The target is a beta-hydroxyacyl-ACP dehydratase from Betaproteobacteria, an enzyme of fatty acid synthesis.

Target sequence: MTRISFTFEADHPAFAGHFPGRPIVPGVQLLDRVEKIAEFECGPCELKVAKFLSPAGPGELLDLEYSVEDGLLSFEIRCGDRRIATGRFSSRTS

The binder is a 125-residue nanobody, numbered sequentially along its chain.

Starting design: EVQLVESGGGLVEAGGSLRLSCVASGLTVSTYDMAWFRQVPGQEREFVSHIEPYYGVKYYADSVKGRFTISRDNAKNAMYLQMNELKPDDTAVYYCAAGKIPSPRFLRPESYDFWGQGTQVTVSS

The predicted pose of the binder on its target:
Amino acid sequence: MTRISFTFEADHPAFAGHFPGRPIVPGVQLLDRVEKIAEFECGPCELKVAKFLSPAGPGELLDLEYSVEDGLLSFEIRCGDRRIATGRFSSRTS
Amino acid sequence: EVQLVESGGGLVEAGGSLRLSCVASGLTVSTYDMAWFRQVPGQEREFVSHIEPYYGVKYYADSVKGRFTISRDNAKNAMYLQMNELKPDDTAVYYCAAGKIPSPRFLRPESYDFWGQGTQVTVSS
């Protein structure tokens, strides 16, 4: 199990248009970062499942936890006790 | 020539705070992956924090999350590490590092091209 924390600052362009008065981190921004980790750990990979459980906002400290087993990366992103996203990436089959 | 110069280290009691500064010349802080690492004698350098270039997403090691904050001031071409709630285990030499580094290689000290000389932080119990 590997853990790292991260934050998006309010001036990040991901918040432009998402949304006036209620900025949220787009789910694709979270998945892109996990995908790069999955590609580093497992090589070319594909998203098998993703669940977005609650929104993440600017300045919030997000905790990524992940584990890798047999070419499968499983992950969860939390903000404190609030679950933000979960999912899995797996190595592409040839 | 690229130079990174750390300052702000010192002796502080447990529970105290320090702010480290890293002033860069020969590179533009906002366009580089910038990081803090720390090292205790006889151990490998440990990842502390990283900030992405431009509109930086900030990353933290589990051991410092919620206590340390990385930031930069583009006008001063500087990066900072605000360290709060310091513990004796935070005692180390802290290094500023820079490179152009794809995720997740920013966690690895060998990925960085430029390093400062380090500043000592000592936290007394």

The site on the target spans a strand from Arg3 to Thr7, the following stretch through Pro13, and a helix carrying Arg33, Lys36, Ile37 and Phe40. The nanobody meets it with CDR2, CDR3 and nearby framework residues.

All structures and binding effects here come from computer models rather than measurements. Each candidate is compared with the parent sequence, the best design up to that point.

## Candidate 1: positions 58, 59 and 104

The edits are lysine 58 to methionine and tyrosine 59 to threonine in CDR2, and proline 104 to aspartate in CDR3. Lys58 bonds backbone to backbone with the target's Thr7 and forms a salt bridge with Glu9. Tyr59 lies against the target's Ile4 and Phe6 and hydrogen-bonds to Arg33, while Pro104 rests on its Ile37 and Phe40. How does this candidate fare?

Prediction: Far worse, with no reliable placement on the target. Losing an aromatic ring and bringing charge to a hydrophobic patch could both contribute.

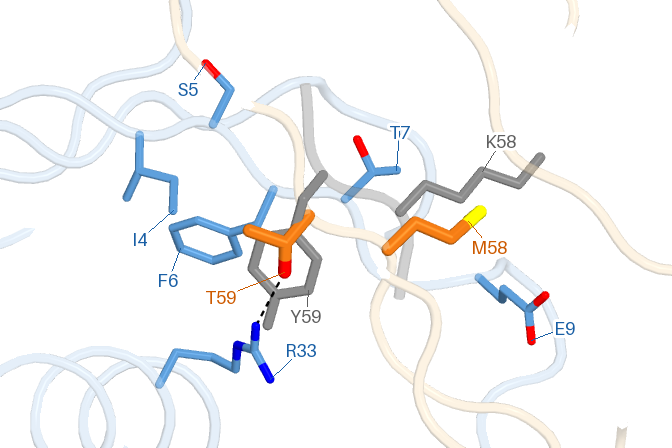
Lysine 58 to methionine and tyrosine 59 to threonine near target Ile4, Phe6, Glu9 and Arg33, with old side chains gray, new ones orange and target residues blue. In every panel, a dashed line is a polar contact in that particular model; the text goes by what most predictions agree on, which may be fewer bonds.

## Candidate 2: positions 57, 58 and 104

Next come valine 57 to tyrosine, lysine 58 to leucine and proline 104 to isoleucine. Val57 nestles against the target's Phe6, Phe8 and Arg33, Lys58 pairs with its Glu9, and Pro104 meets its helix. Will binding be worse?

Prediction: Yes, much worse, and the binding position is uncertain. Tyrosine may be too bulky for valine's place, though any of the edits could be responsible.

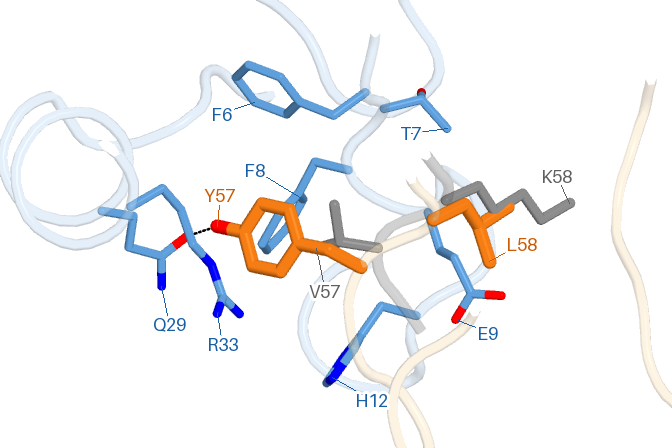
Valine 57 to tyrosine and lysine 58 to leucine near target Phe6, Phe8, Glu9 and Arg33.

## Candidate 3: position 53

This candidate changes proline 53 to glycine in CDR2, where the proline makes no stable target contact. Is the edit tolerated without loss of affinity?

Prediction: No, affinity drops. Glycine makes no stable contact either, so any effect is presumably indirect, perhaps through loop flexibility.

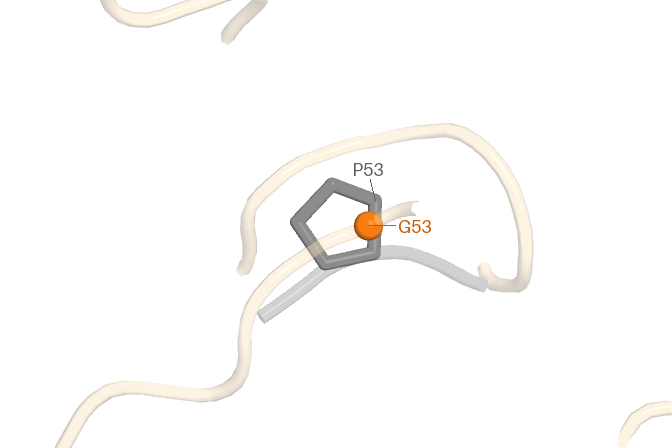
Proline 53 to glycine, with no target residue close enough to draw.

## Candidate 4: position 105

Here the edit is arginine 105 to glycine in CDR3. The arginine leans on the target's Phe40. Might this candidate bind more poorly?

Prediction: No, binding should be similar. Glycine only grazes Phe40, and binder residues 60, 104 and 106 each lose a contact, yet the arginine appears dispensable. The parent sequence stays.

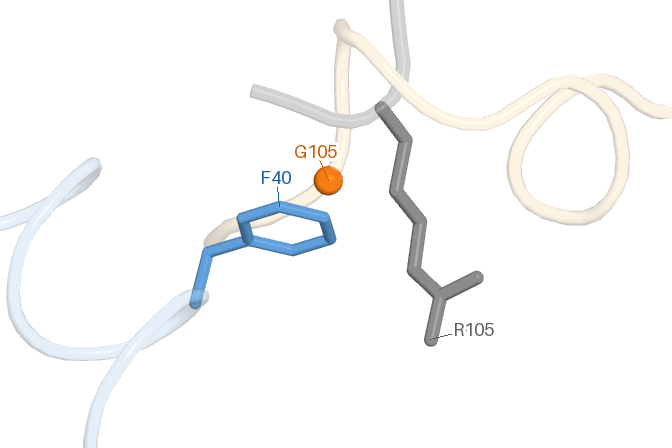
Arginine 105 to glycine beside target Phe40.

## Candidate 5: positions 59, 104 and 106

The edits are tyrosine 59 to isoleucine, proline 104 to glutamine and phenylalanine 106 to asparagine. Together, the original residues cover the target's Ile4, Phe6, Ile37 and Phe40, with Phe106 on Ile4. How does this compare with the parent sequence?

Prediction: Far worse, with no dependable model of the complex. Two polar amides probably suit this greasy surface poorly, and Tyr59's ring is gone too.

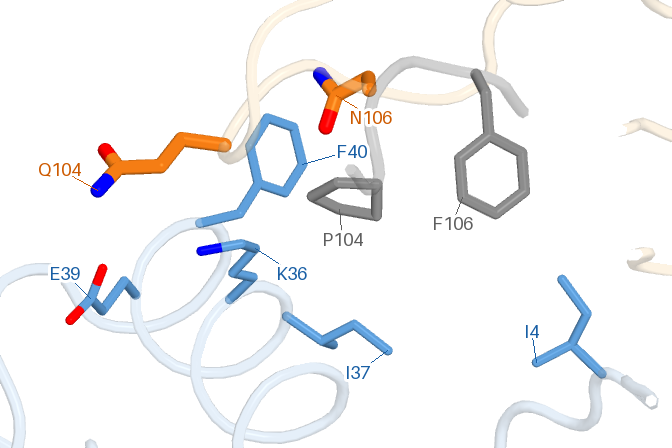
Proline 104 to glutamine and phenylalanine 106 to asparagine, overlaid on the parent's pose near target Ile4, Ile37 and Phe40.

## Candidate 6: positions 52, 58 and 103

This candidate combines glutamate 52 to aspartate, lysine 58 to tyrosine and serine 103 to threonine. The original residues meet the target's Arg33, Thr7 and Glu9, and Lys36, respectively. Is it going to bind worse?

Prediction: No, about equally, so the parent sequence stays. Asp52 keeps the salt bridge to Arg33, and Thr103 still touches Lys36. Tyr58 retains the backbone bond to Thr7 and hydrogen-bonds to Glu9, as does the backbone of the binder's Gly56. These bonds may make up for lysine's lost charge.

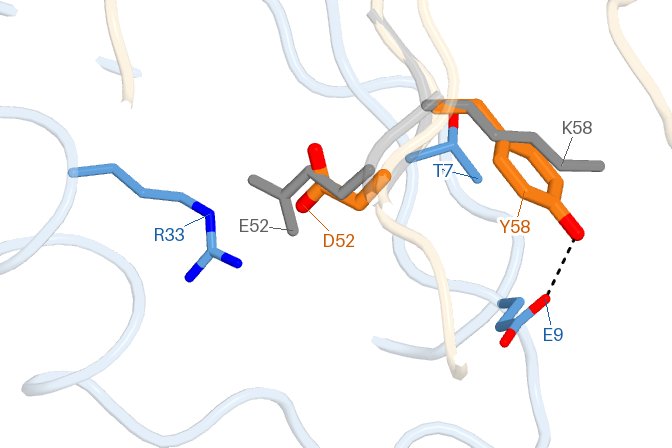
Lysine 58 to tyrosine and glutamate 52 to aspartate near target Thr7, Glu9 and Arg33.

## Candidate 7: positions 55, 107 and 108

The edits are tyrosine 55 to phenylalanine in CDR2, with leucine 107 to tryptophan and arginine 108 to lysine in CDR3. Tyr55 lies along the target's Asp11, His12 and Pro13, Leu107 touches its Ile4, and Arg108 brushes its Phe40. Does affinity survive?

Prediction: No, it falls sharply. Phe55 keeps only Pro13, Trp107 still meets Ile4, and Lys108 has no lasting contact. Binder residues 60, 65 and 103 also lose packing. Position 55 may need a polar group, or tryptophan may nudge the binder out of place.

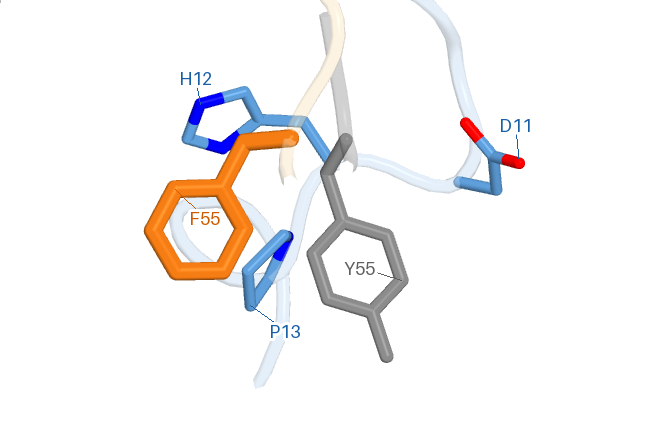
Tyrosine 55 to phenylalanine near target Asp11, His12 and Pro13.

## Candidate 8: positions 55, 105 and 111

Now the edits are tyrosine 55 to aspartate, arginine 105 to glycine and serine 111 to glycine. Tyr55 meets the target's Asp11 to Pro13, Arg105 meets its Phe40, and Ser111 in CDR3 has no steady partner. Should we expect poorer binding?

Prediction: No, it should bind better, and all three edits enter the parent sequence. Asp55 stays against His12 and Pro13 and adds a salt bridge to the target's Arg33, while the glycines contribute little or no contact. The binder's Phe47 reaches the target's Ile4, although Tyr59 loses its hydrogen bond to Arg33. The new charge pair is a plausible cause, but it is never tested alone.

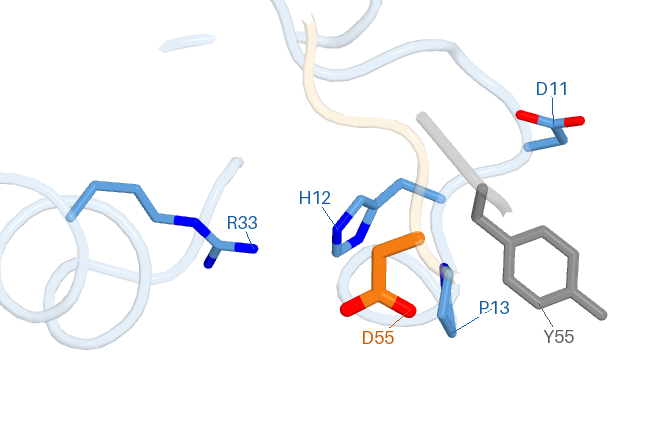
Tyrosine 55 to aspartate near target His12, Pro13 and Arg33.

## Candidate 9: positions 102, 103 and 109

These CDR3 edits are proline 102 to lysine, serine 103 to arginine and proline 109 to alanine. None of the three positions holds a steady target contact in the current parent sequence. How does the candidate fare?

Prediction: Better, and all three edits carry forward. Arg103 skims the target's Glu39, Gly43 and Pro44, while Lys102 and Ala109 have no regular partners. The binder's Phe106 regains contact with the target's Ile4. Removing two prolines may let the loop settle, and positive charge may suit Glu39.

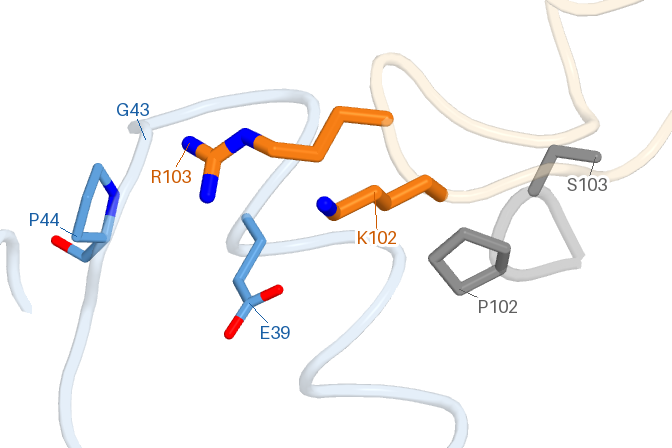
Serine 103 to arginine and proline 102 to lysine near target Glu39, Gly43 and Pro44, with the old binder overlaid on the new pose.

## Candidate 10: positions 106, 107 and 108

The edits are phenylalanine 106 to isoleucine, leucine 107 to isoleucine and arginine 108 to isoleucine. On the target, Phe106 covers Ile4 and Ile37, Leu107 meets Ile4, and Arg108 now rests on Phe40. Will binding suffer?

Prediction: Yes, greatly. Ile108 keeps Phe40, but Ile106 and Ile107 hardly reach Ile4, and Ile106 misses Ile37. Hydrophobicity alone seems insufficient without the right shape and reach.

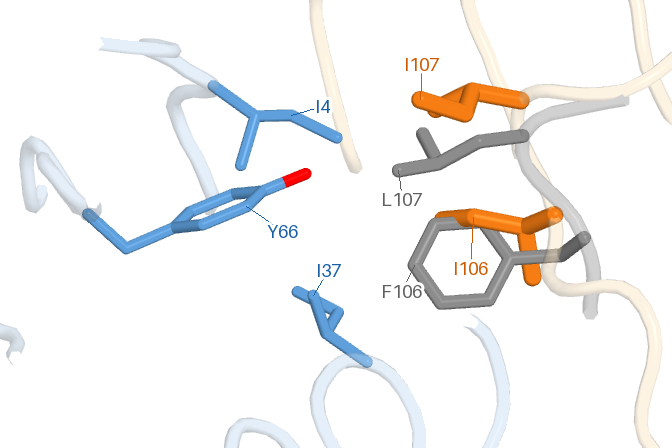
Phenylalanine 106 to isoleucine and leucine 107 to isoleucine near target Ile4, Ile37 and Tyr66.

## Candidate 11: positions 55, 59 and 103

Here we have aspartate 55 to asparagine, tyrosine 59 to leucine and arginine 103 to alanine. Asp55 hydrogen-bonds to the target's His12 and pairs with its Arg33. Tyr59 lies on the target's Ile4, Phe6 and Arg33, and Arg103 passes lightly over its Glu39. Are these edits tolerated?

Prediction: No, much affinity is lost. Asn55 makes only glancing contacts, Leu59 keeps just Ile4, and Ala103 has no steady partner. The binder's Phe106 also loses its packing. The missing salt bridge and aromatic ring are likely contributors.

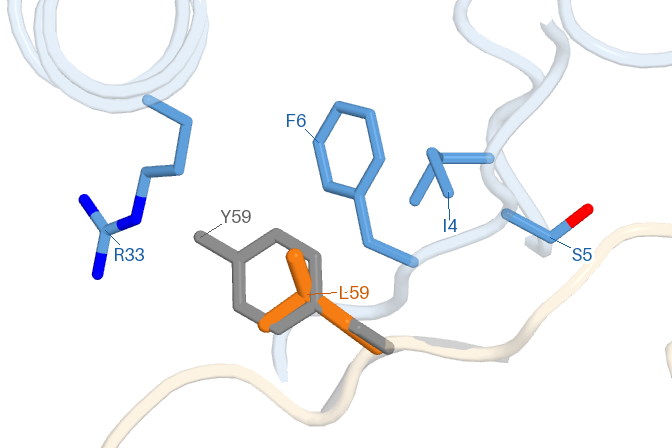
Tyrosine 59 to leucine near target Ile4, Phe6 and Arg33.

## Candidate 12: position 101

The edit is isoleucine 101 to valine, at a CDR3 position without stable target contacts. Might binding weaken?

Prediction: No, it should be much the same, and the parent sequence stays. Valine also lacks a partner, so one methyl group fewer probably matters little.

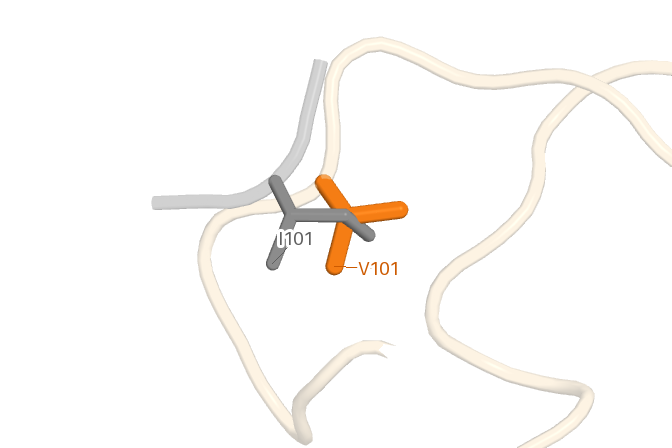
Isoleucine 101 to valine, with no target residue within drawing range.

## Candidate 13: position 103

This candidate changes arginine 103 to glycine. The arginine lightly touches the target's Glu39, Gly43 and Pro44. How does it compare?

Prediction: It fares worse. Gly103 merely brushes the target's Lys36. Such faint contacts explain little, but arginine may offer longer-range attraction to Glu39, or glycine may loosen the loop.

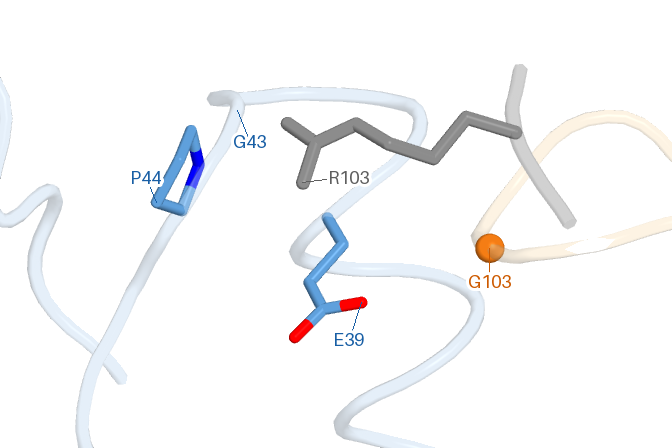
Arginine 103 to glycine near target Glu39, Gly43 and Pro44.

## Candidate 14: positions 52, 59 and 107

The edits are glutamate 52 to alanine, tyrosine 59 to arginine and leucine 107 to phenylalanine. Glu52 forms a salt bridge with the target's Arg33, Tyr59 contacts its Ile4, Phe6 and Arg33, and Leu107 meets its Ile4. Is binding going to be worse?

Prediction: Yes, far worse, with no trustworthy binding position. Removing an acid and adding a positive charge beside Arg33 plausibly turns attraction into repulsion.

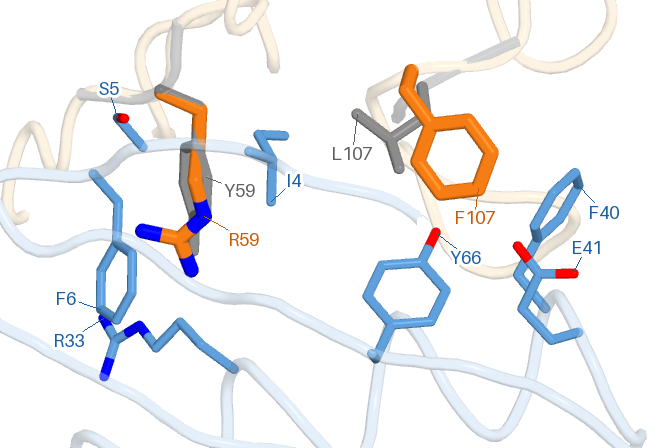
Tyrosine 59 to arginine and leucine 107 to phenylalanine, overlaid on the parent's pose near target Ile4, Phe6, Arg33 and Phe40.

## Candidate 15: position 53

Proline 53 to glycine is now tried in the current parent sequence, where Pro53 still has no stable target contact. Is affinity preserved?

Prediction: Yes, it even improves, and the edit joins the parent sequence. Gly53 has no partner, but the binder's Pro104 gains the target's Glu39 and Leu107 gains its Ile37, while Tyr59 and Phe106 leave its Ile4. The contrast with candidate 3 suggests that context matters. Perhaps a flexible CDR2 helps once Asp55 is present.

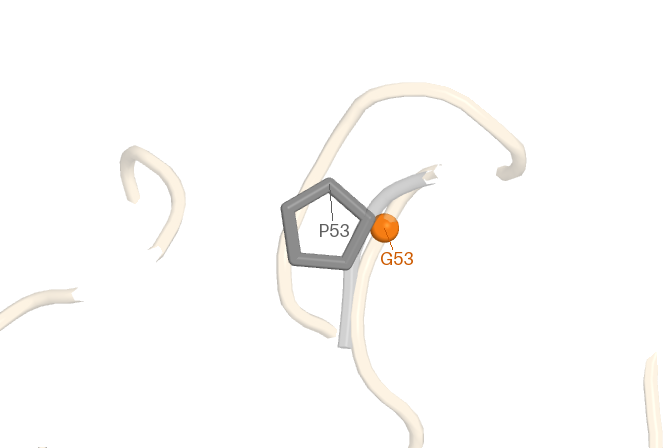
Proline 53 to glycine, with no target residue near enough to show.

## Candidate 16: positions 57, 59 and 104

The edits are valine 57 to serine, tyrosine 59 to tryptophan and proline 104 to lysine. On the target, Val57 touches Phe6 and Phe8, Tyr59 touches Phe6, and Pro104 touches Glu39 and Phe40. Might this candidate bind more poorly?

Prediction: Yes, much poorer binding is expected. Ser57 hydrogen-bonds to the target's Arg33, and Trp59 spreads over its Ile4, Phe6, Arg33 and Ile37. However, Ser57 gives up both phenylalanines, Lys104 scarcely reaches Phe40, and the binder's Phe47 leaves Ile4. The added contacts apparently cannot replace that snug hydrophobic packing.

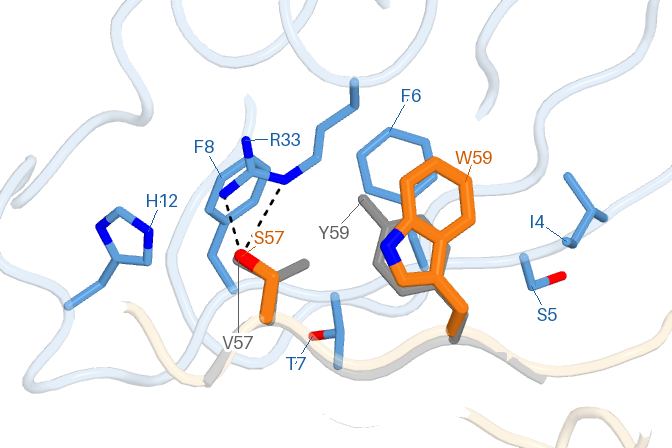
Tyrosine 59 to tryptophan and valine 57 to serine near target Ile4, Phe6, Phe8 and Arg33.

## What this target wants

Candidate 15 is the best design overall, predicted to bind far better than the start, with a confidently modelled interface. It carries Gly53, Asp55, Lys102, Arg103, Gly105, Ala109 and Gly111.

Final design: EVQLVESGGGLVEAGGSLRLSCVASGLTVSTYDMAWFRQVPGQEREFVSHIEGYDGVKYYADSVKGRFTISRDNAKNAMYLQMNELKPDDTAVYYCAAGKIKRPGFLRAEGYDFWGQGTQVTVSS

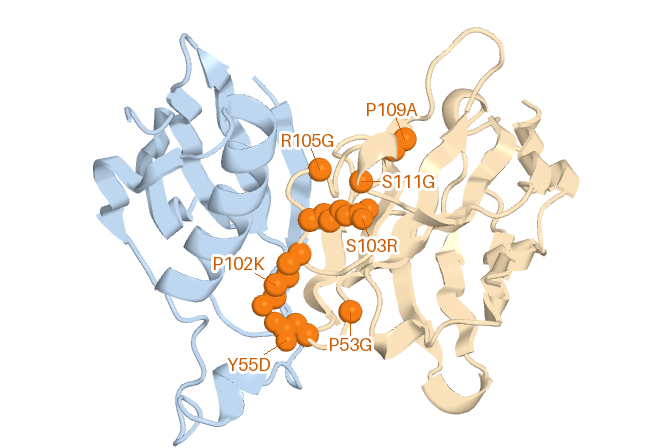
The final complex, with the target pale blue, the binder pale orange and side chains that differ from the start as orange spheres.

The predictions favor acidic side chains at binder positions 52 and 55, both paired with the target's Arg33. Binder residues 58 and 60 hold the target's Thr7 and Ser5 through backbone bonds. The side chain at 58 does best when it can bond to the target's Glu9, and the framework's Lys65 pairs with the target's Asp63.

For the hydrophobic surface, the models favor the binder's Val57 and Tyr59 against the target's Phe6, with Phe47, Pro104, Phe106 and Leu107 covering its Ile4, Ile37 and Phe40. Arginine is preferred to glycine at binder position 103, while 101 and 105 accept smaller residues.

The predictions discourage positive charge near the target's Arg33 and polar groups on its hydrophobic patch. Every candidate that replaces the binder's Val57, Tyr59, Pro104, Phe106 or Leu107 is predicted to fare far worse. Those edits always come in combinations, so their individual costs are unknown, but keeping these residues is the safer choice.